The binder in this exercise covers a surface made mostly of loops on a DUF411 domain-containing protein. Methionine, proline and valine side chains form an oily patch there, bordered by polar and charged groups and one end of a helix.

Target sequence: MINKYLKIAVVMLLSPAFANANEHNHADNHDVTPLELIVYKTPTCGCCKKWITHIEDKGIVAHSKDFRNIGNIKTKYGIKPNYRSCHTAVSRNGFAFEGHIPAKFIQQFLSEEHPNAIGLSVPAMPVGSPGMEVDDRFMPYNVLILFKDGTSKVYAKVKTYEEQF

The starting design is a helical minibinder of 76 residues: GFSPEEFAEILYFLAEQLEASLENRNLEQFEQVLEQYEFYFEYFFDHYGDEPPEEARYFYRQFNRLLRRYRRLRRQ

Here is the predicted structure of the unmutated complex.
Amino acid sequence: MINKYLKIAVVMLLSPAFANANEHNHADNHDVTPLELIVYKTPTCGCCKKWITHIEDKGIVAHSKDFRNIGNIKTKYGIKPNYRSCHTAVSRNGFAFEGHIPAKFIQQFLSEEHPNAIGLSVPAMPVGSPGMEVDDRFMPYNVLILFKDGTSKVYAKVKTYEEQF
Amino acid sequence: GFSPEEFAEILYFLAEQLEASLENRNLEQFEQVLEQYEFYFEYFFDHYGDEPPEEARYFYRQFNRLLRRYRRLRRQ
Repeated sequence: MINKYLKIAVVMLLSPAFANANEHNHADNHDVTPLELIVYKTPTCGCCKKWITHIEDKGIVAHSKDFRNIGNIKTKYGIKPNYRSCHTAVSRNGFAFEGHIPAKFIQQFLSEEHPNAIGLSVPAMPVGSPGMEVDDRFMPYNVLILFKDGTSKVYAKVKTYEEQF
Repeated sequence: GFSPEEFAEILYFLAEQLEASLENRNLEQFEQVLEQYEFYFEYFFDHYGDEPPEEARYFYRQFNRLLRRYRRLRRQ
């Protein structure tokens, strides 16, 4: 009892109201830290930047790393050519997120157990996927889950623009 | 919107995906990527009006080579 509150009191000398708010919001969430992704892209990829804006708007912290060629990153994570897009994002626990994936599916996937998965992919750049908005046009697409054995399955079907949010 | 340079980058990448789908004999994927390619090519081309750059002619030639290969595979 005493040792628990002693640590909080020492750390929160400057912001006691903030410490109390966090303590009162203890609903089996240990630490509410933002999800962080490393986003591998080329320096000039405009659609990659637009996708980064989308995921940041949804509370994901993006750390971009620019390289002239990111094909070796895709190979490292086992992303076969037909599943590829212009950028590759990686979580701290080593899952890969290939392409213009809606942030909500990344967040959903990382809240689940996927022992045989590489991660998720939206291959290529479907029109109207996050960061690929051109006018009011939208092409339905699938979010794929990629497995370490090189197979894939449909993780989610995106039929309308609005389903991405 | 995208700049013409950004559309060209998209088209370079999509041409690689068209190639990859043919190498894997995945005709359904080729057709899906083709639909994306045709959409972005129209926007790229519209930026130049009557005087398309050499890049536009390059994309057209590359696409025709891939399309011929696709048609052969589809007949099988």

Its first helix runs from target Thr44 past Met125 to the Pro81–Cys86 loop, while its second follows the target from Asn82 across Pro126 and Val127 to Asp135. All structures and effects come from comparing computer predictions, and none has been measured. Each design is built on, and compared with, the best one so far, called the baseline.

## Design 1: Q29M

Our model suggests that Q29M has little effect on recognition of the target. Binder Gln29, in the second helix, rests against target Asn82 and hydrogen-bonds to its backbone. Methionine gives up that bond and leans on target Pro123, while binder Val33 picks up target Ala124. The new nonpolar contacts may offset the lost polar one, and the baseline stands.

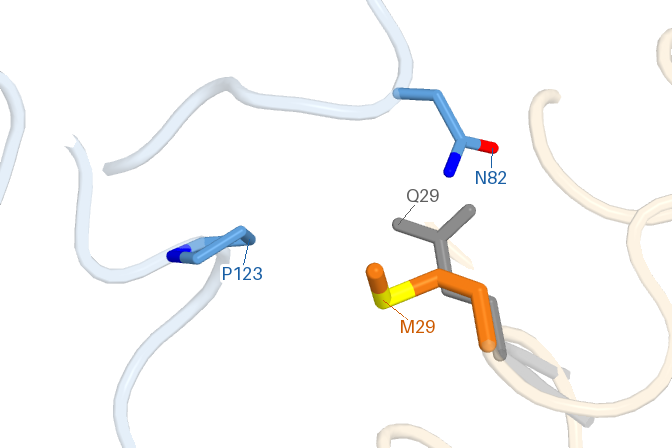
Q29M beside target Asn82 and Pro123, with the old side chain in gray, the new one in orange and target residues in blue. Only one of the repeated predictions is pictured each time, with dashes for its possible hydrogen bonds; the discussion ignores those that don't recur across predictions.

## Design 2: Y40E

The Y40E substitution sharply reduces predicted affinity for the target. Binder Tyr40, in the second helix, lays its ring against target Val127 and Met132 and hydrogen-bonds to the backbone of Met125. Glutamate loses the bond and only grazes the patch, and binder Phe2 also slips off target Met132 and Val134. A shorter, charged side chain probably leaves this oily surface poorly covered. Tyrosine stays.

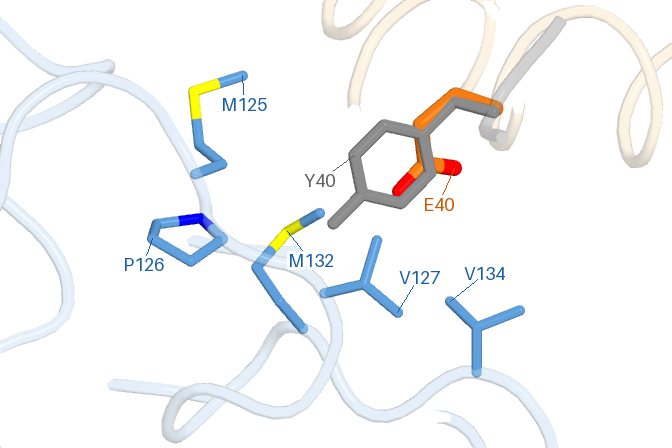
Y40E with target Met125, Pro126, Val127, Met132 and Val134.

## Design 3: F39L

For binding to the target, F39L is predicted to be detrimental. Binder Phe39, next door to Tyr40, spans target Val127, Val134, Arg137 and Met139. Leucine is also hydrophobic, but it no longer reaches Val134. A new hydrogen bond from binder Tyr43 to target Arg137 does not rescue the design, which suggests that the breadth of the ring matters. Phenylalanine is retained.

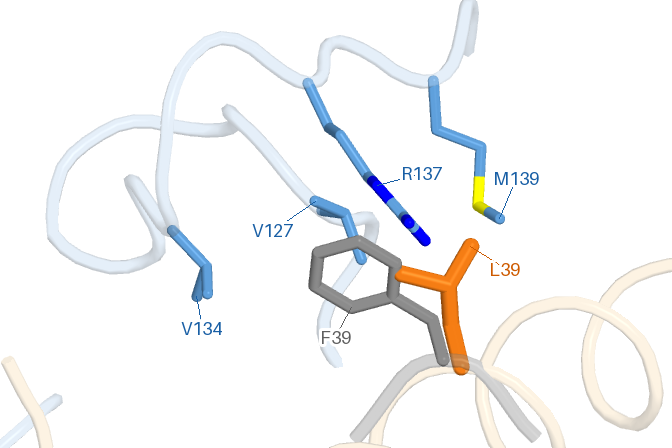
F39L among target Val127, Val134, Arg137 and Met139.

## Design 4: N24A

The binder with N24A is a stronger predicted hit than the baseline. Binder Asn24, in the first helix, only brushes target Asn82. Alanine settles against that residue, as does binder Ala20. Binder Val33 also gains target Ala124, although binder Glu6 loses target Gly46. A small side chain that favors helix formation may let this end of the binder sit more snugly. This design becomes the baseline.

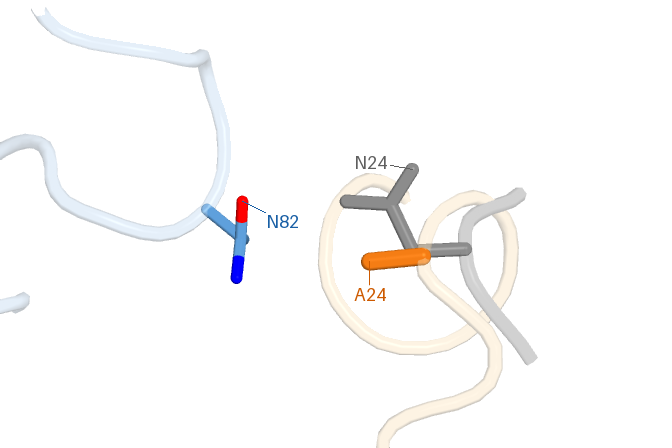
N24A next to target Asn82.

## Design 5: F13Y/Q17R

Our model suggests that F13Y/Q17R hinders recognition of the target. Both positions lie in the first helix. Binder Phe13 touches target Arg84, Ser85, Cys86 and Met125, whereas tyrosine holds only Cys86 and Met125. Binder Gln17 hydrogen-bonds to the backbones of target Pro81 and Arg84; arginine keeps the Pro81 bond and adds contact with Ala124.

Binder Ala20 and Ala24 also leave target Asn82. The larger side chains may push the helix off the loop, and a positive charge near Arg84 could be unfavorable, but neither mutation can be blamed alone. Both are dropped.

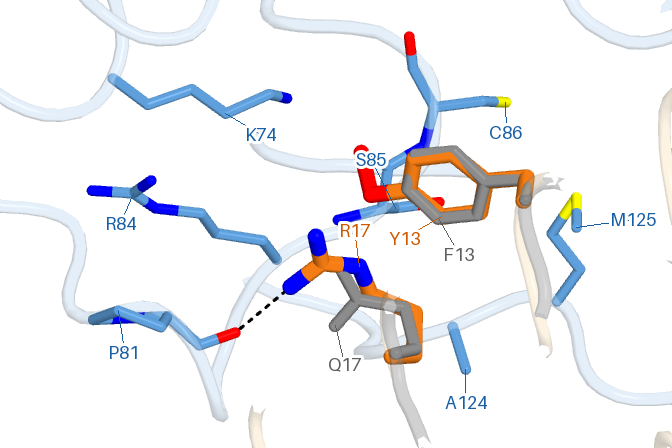
F13Y/Q17R with the old binder laid onto the new pose, near target Pro81, Arg84, Ser85, Cys86, Ala124 and Met125.

## Design 6: S21H/Q36K

The S21H/Q36K pair greatly reduces predicted affinity for the target. In the first helix, binder Ser21 hardly meets target Asn82, while histidine presses against it. In the second, binder Gln36 lies on target Met125 and Pro126 and hydrogen-bonds to the Met125 backbone. Lysine loses that bond and lies across Ala124, Pro126 and Met139.

Binder Gln17 and Ala20 also lose their hold on target Pro81. Crowding by histidine or a charge on a nonpolar surface could explain the result, and this design cannot separate them. Neither mutation is kept.

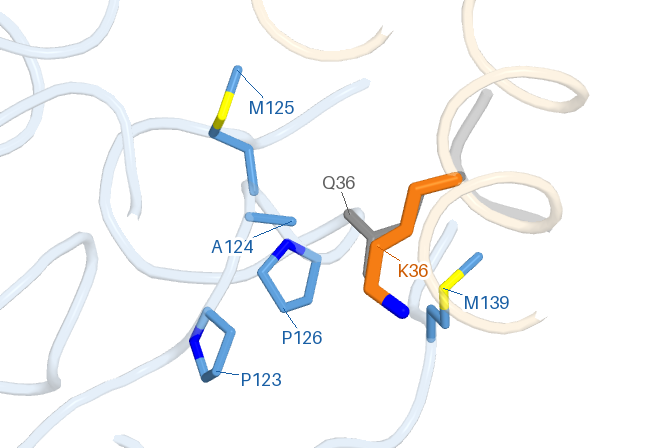
Q36K with target Pro123, Ala124, Met125, Pro126 and Met139.

## Design 7: S21T/Y43K

For binding to the target, S21T/Y43K is predicted to be beneficial. Threonine at binder position 21 skims target Asn82, just as serine does. Binder Tyr43, in the second helix, contacts target Val134 and Asp135 and hydrogen-bonds to the latter. Lysine preserves the Val134 contact and forms a salt bridge with Asp135.

Lysine's hydrocarbon stem and charged tip suit a spot where a nonpolar residue adjoins an acidic one. That is a plausible source of the gain, though threonine may contribute. Both mutations join N24A in the new baseline.

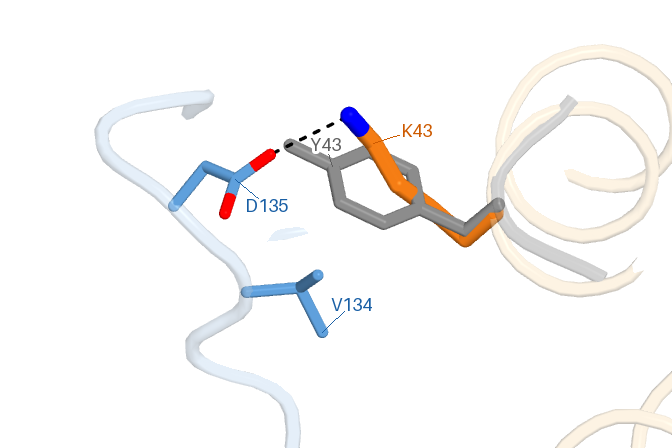
Y43K beside target Val134 and Asp135.

## Design 8: Q29M on the updated baseline

The binder with Q29M is predicted to be a hit comparable to the baseline. Binder Gln29 now hydrogen-bonds to both the backbone and side chain of target Asn82. Methionine replaces those bonds with packing against Asn82, Tyr83 and Pro123, while binder Phe7 loses target Val134. Once again, polar and nonpolar contacts appear to trade evenly, and glutamine remains.

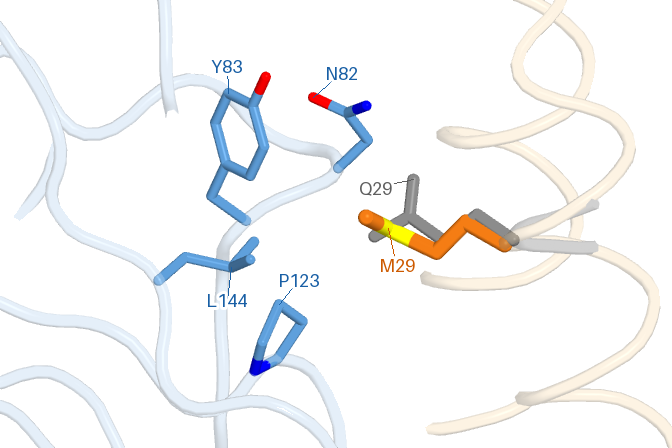
Q29M with target Asn82, Tyr83, Pro123 and Leu144.

## Design 9: Q36Y

Our model suggests that Q36Y leaves recognition of the target about the same. Tyrosine forfeits binder Gln36's hydrogen bond to the target Met125 backbone, but its ring spreads over Ala124, Met125, Pro126 and Met139. Binder Glu35 loses its contact with Met139. Wider packing seems to compensate, so losing this bond is unlikely to explain design 6 by itself. The baseline is unchanged.

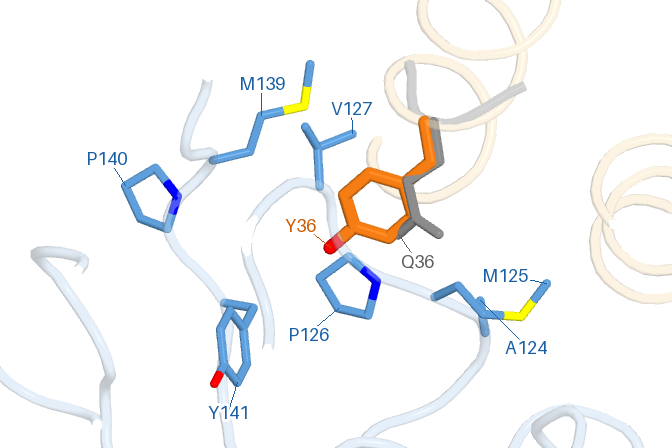
Q36Y with target Ala124, Met125, Pro126, Val127 and Met139.

## Design 10: Q36Y/F59L

The Q36Y/F59L combination is neutral with respect to predicted affinity. Binder Tyr36 covers the same target residues as in design 9, and binder Glu35 again loses target Met139. Binder position 59, in the third helix, has no lasting target contact as phenylalanine or leucine. Since Q36Y alone behaves alike, F59L appears to add little. Neither is adopted.

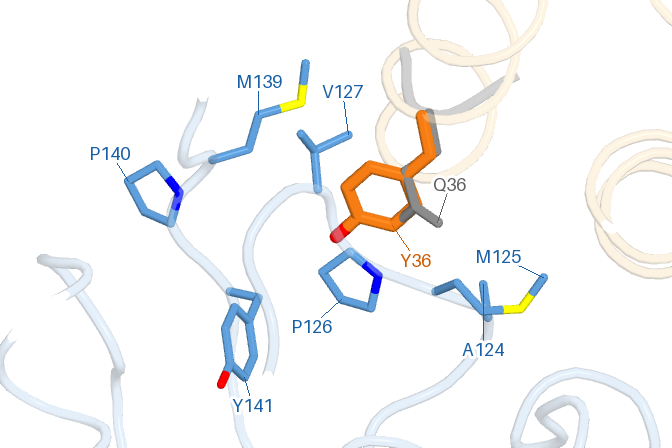
Q36Y, from the Q36Y/F59L design, with target Ala124, Met125, Pro126, Val127 and Met139.

## Design 11: Q29Y

For binding to the target, Q29Y is expected to be detrimental. Tyrosine at binder position 29 loses all contact with target Asn82 and rests on Pro123 alone. Methionine also gives up the hydrogen bonds, with no clear penalty, so their loss is not the whole explanation. A rigid, bulky ring may fit here less well than a flexible chain. Gln29 stays.

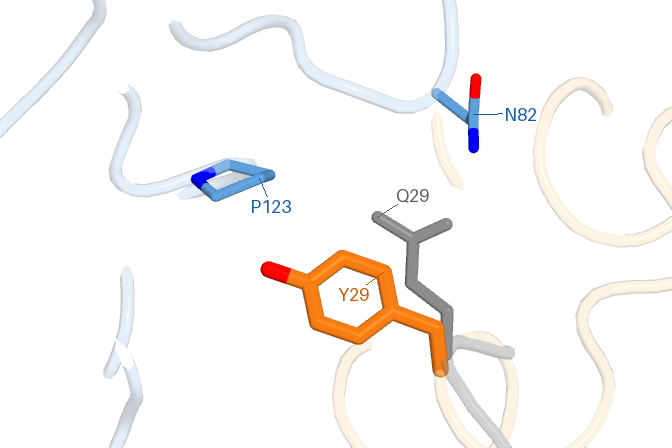
Q29Y near target Asn82 and Pro123.

## Design 12: E6D/E35D

The binder with E6D/E35D is modelled as a hit on a par with the baseline. Both mutations shorten an acidic side chain. Binder position 6, in the first helix, stays at the fringe near target Gly46. Binder Glu35, in the second, forms a salt bridge with target Arg137 and touches Met139; aspartate loses the bridge and scarcely reaches Met139. Binder Phe2 also leaves target Cys47.

Salt bridges at the edge of an interface compete with water, which may explain why this one seems dispensable. The baseline holds.

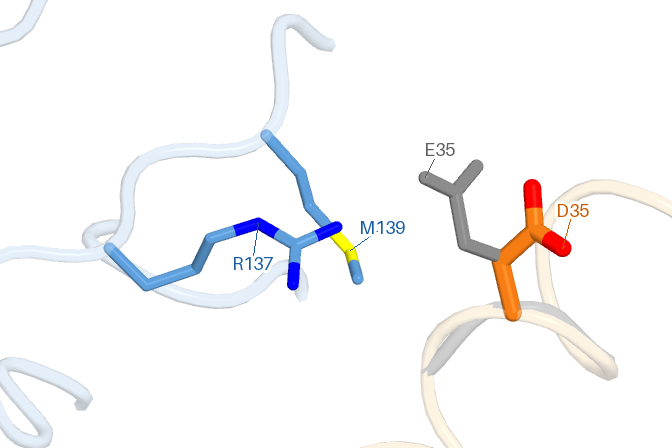
E35D with target Arg137 and Met139.

## Design 13: F7Y/F13N

Our model suggests that F7Y/F13N makes little difference to recognition of the target. In the first helix, binder Phe7 rests on target Val134, which tyrosine only grazes. Asparagine at binder position 13 keeps target Cys86 and Met125 but loses Arg84 and Ser85.

Elsewhere, binder Glu9 gains a hydrogen bond to target Thr42, Glu6 meets target Gly46, and Gln17 meets target Ala124, perhaps balancing the losses. An aromatic ring at position 13 does not appear essential, but neither mutation is carried forward.

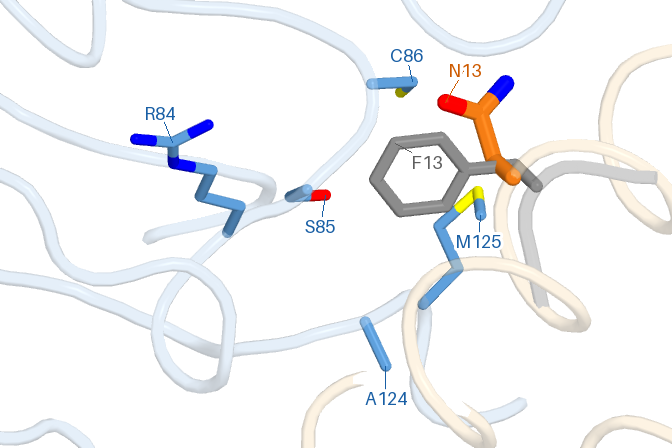
F13N with target Arg84, Ser85, Cys86, Ala124 and Met125.

## Design 14: E6Q

The E6Q substitution is predicted to be neutral for affinity. Binder position 6 makes only glancing contact with target Gly46, whether it is glutamate or glutamine. Removing the charge probably matters little this far out on the rim, and Glu6 is left in place.

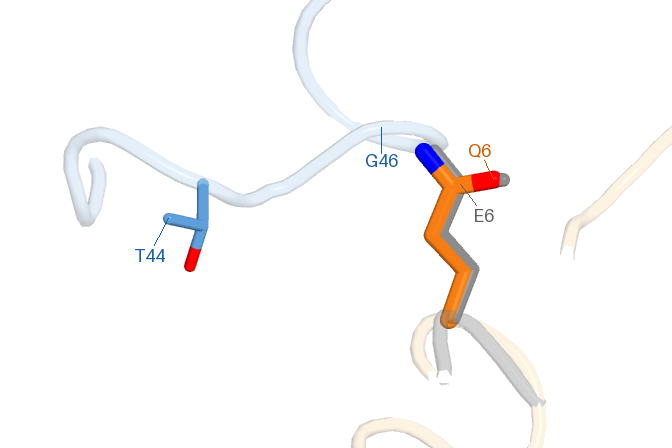
E6Q near target Thr44 and Gly46.

## Design 15: Q17V

For binding to the target, Q17V is computed to be neutral. Valine cannot make binder Gln17's hydrogen bonds to the backbones of target Pro81 and Arg84, and it sits only loosely against that loop. Binder Ala24 also loses target Asn82, and binder Gln36 packs less against target Met125. The contacts do not explain why these losses cost so little. The baseline keeps glutamine.

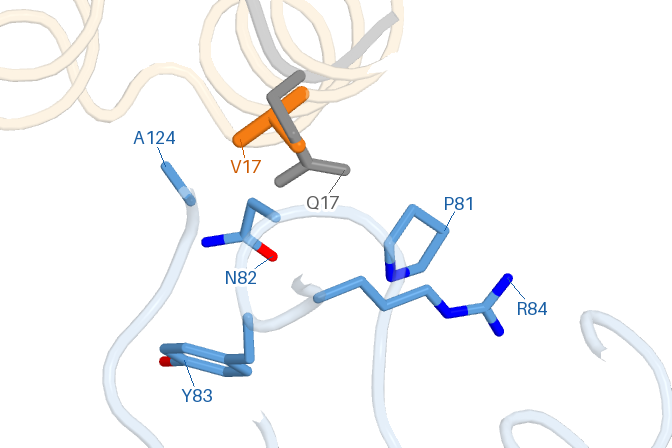
Q17V with target Pro81, Asn82, Tyr83, Arg84 and Ala124.

## Design 16: F45K

The binder with F45K is predicted to be about as strong a hit as the baseline. Binder position 45 is in the second helix, but neither side chain makes sustained contact with the target, which probably explains why such a large chemical change has so little effect. Binder Glu9 gains some packing against target Thr44. The mutation is not retained.

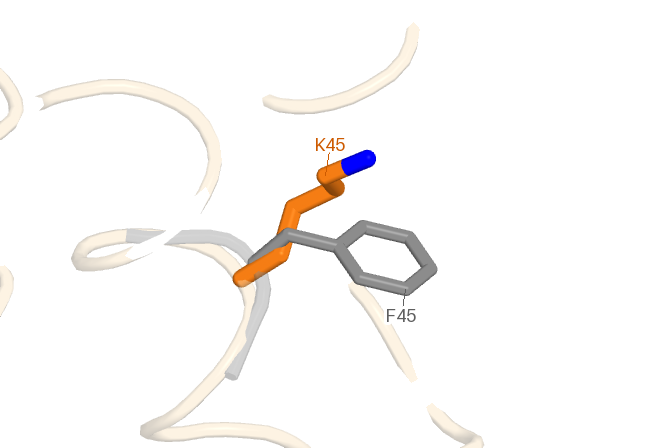
F45K, with no target residue close enough to be drawn.

## What the predictions favor

The best design overall is design 7, which carries S21T/N24A/Y43K. It is predicted to bind better than the starting design, with a confidently modelled interface.

Final sequence: GFSPEEFAEILYFLAEQLEATLEARNLEQFEQVLEQYEFYFEKFFDHYGDEPPEEARYFYRQFNRLLRRYRRLRRQ

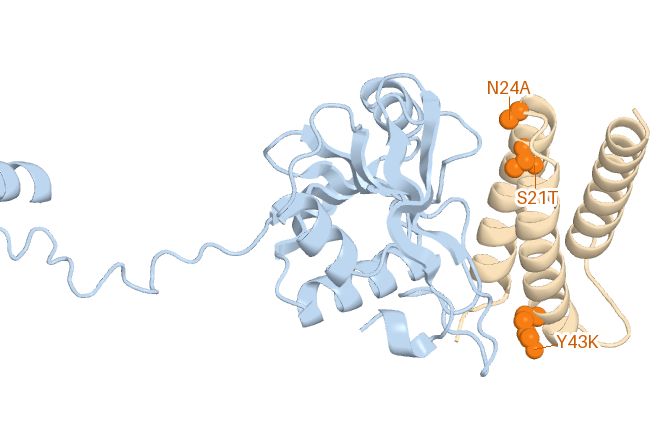
The whole final complex, with the target in pale blue, the binder in pale orange and side chains that differ from the start as orange spheres.

The predictions favor broad aromatic side chains over the target's Val127, Met132, Val134 and Met139 patch. Binder Phe39 supplies that coverage, as does Tyr40, which also bonds to the target Met125 backbone. Binder Phe2, Ile10 and Leu14 add nonpolar contacts, though they are never varied here.

Around the patch, the favored binder has a small alanine at position 24 against target Asn82, and lysine at 43 opposite target Asp135, the latter tested only alongside Thr21. Position 29 accepts flexible glutamine or methionine, and position 36 accepts glutamine or tyrosine. Positions 6, 35, 45 and 59 tolerate the changes tried, and even the hydrogen bonds of Gln17 appear replaceable.

The predictions argue against an acidic residue at binder position 40, a smaller leucine at 39 and a bulky tyrosine at 29. They also disfavor F13Y/Q17R and especially S21H/Q36K, pairs that add bulk near the target's Pro81–Cys86 loop and bring a positive charge into the interface.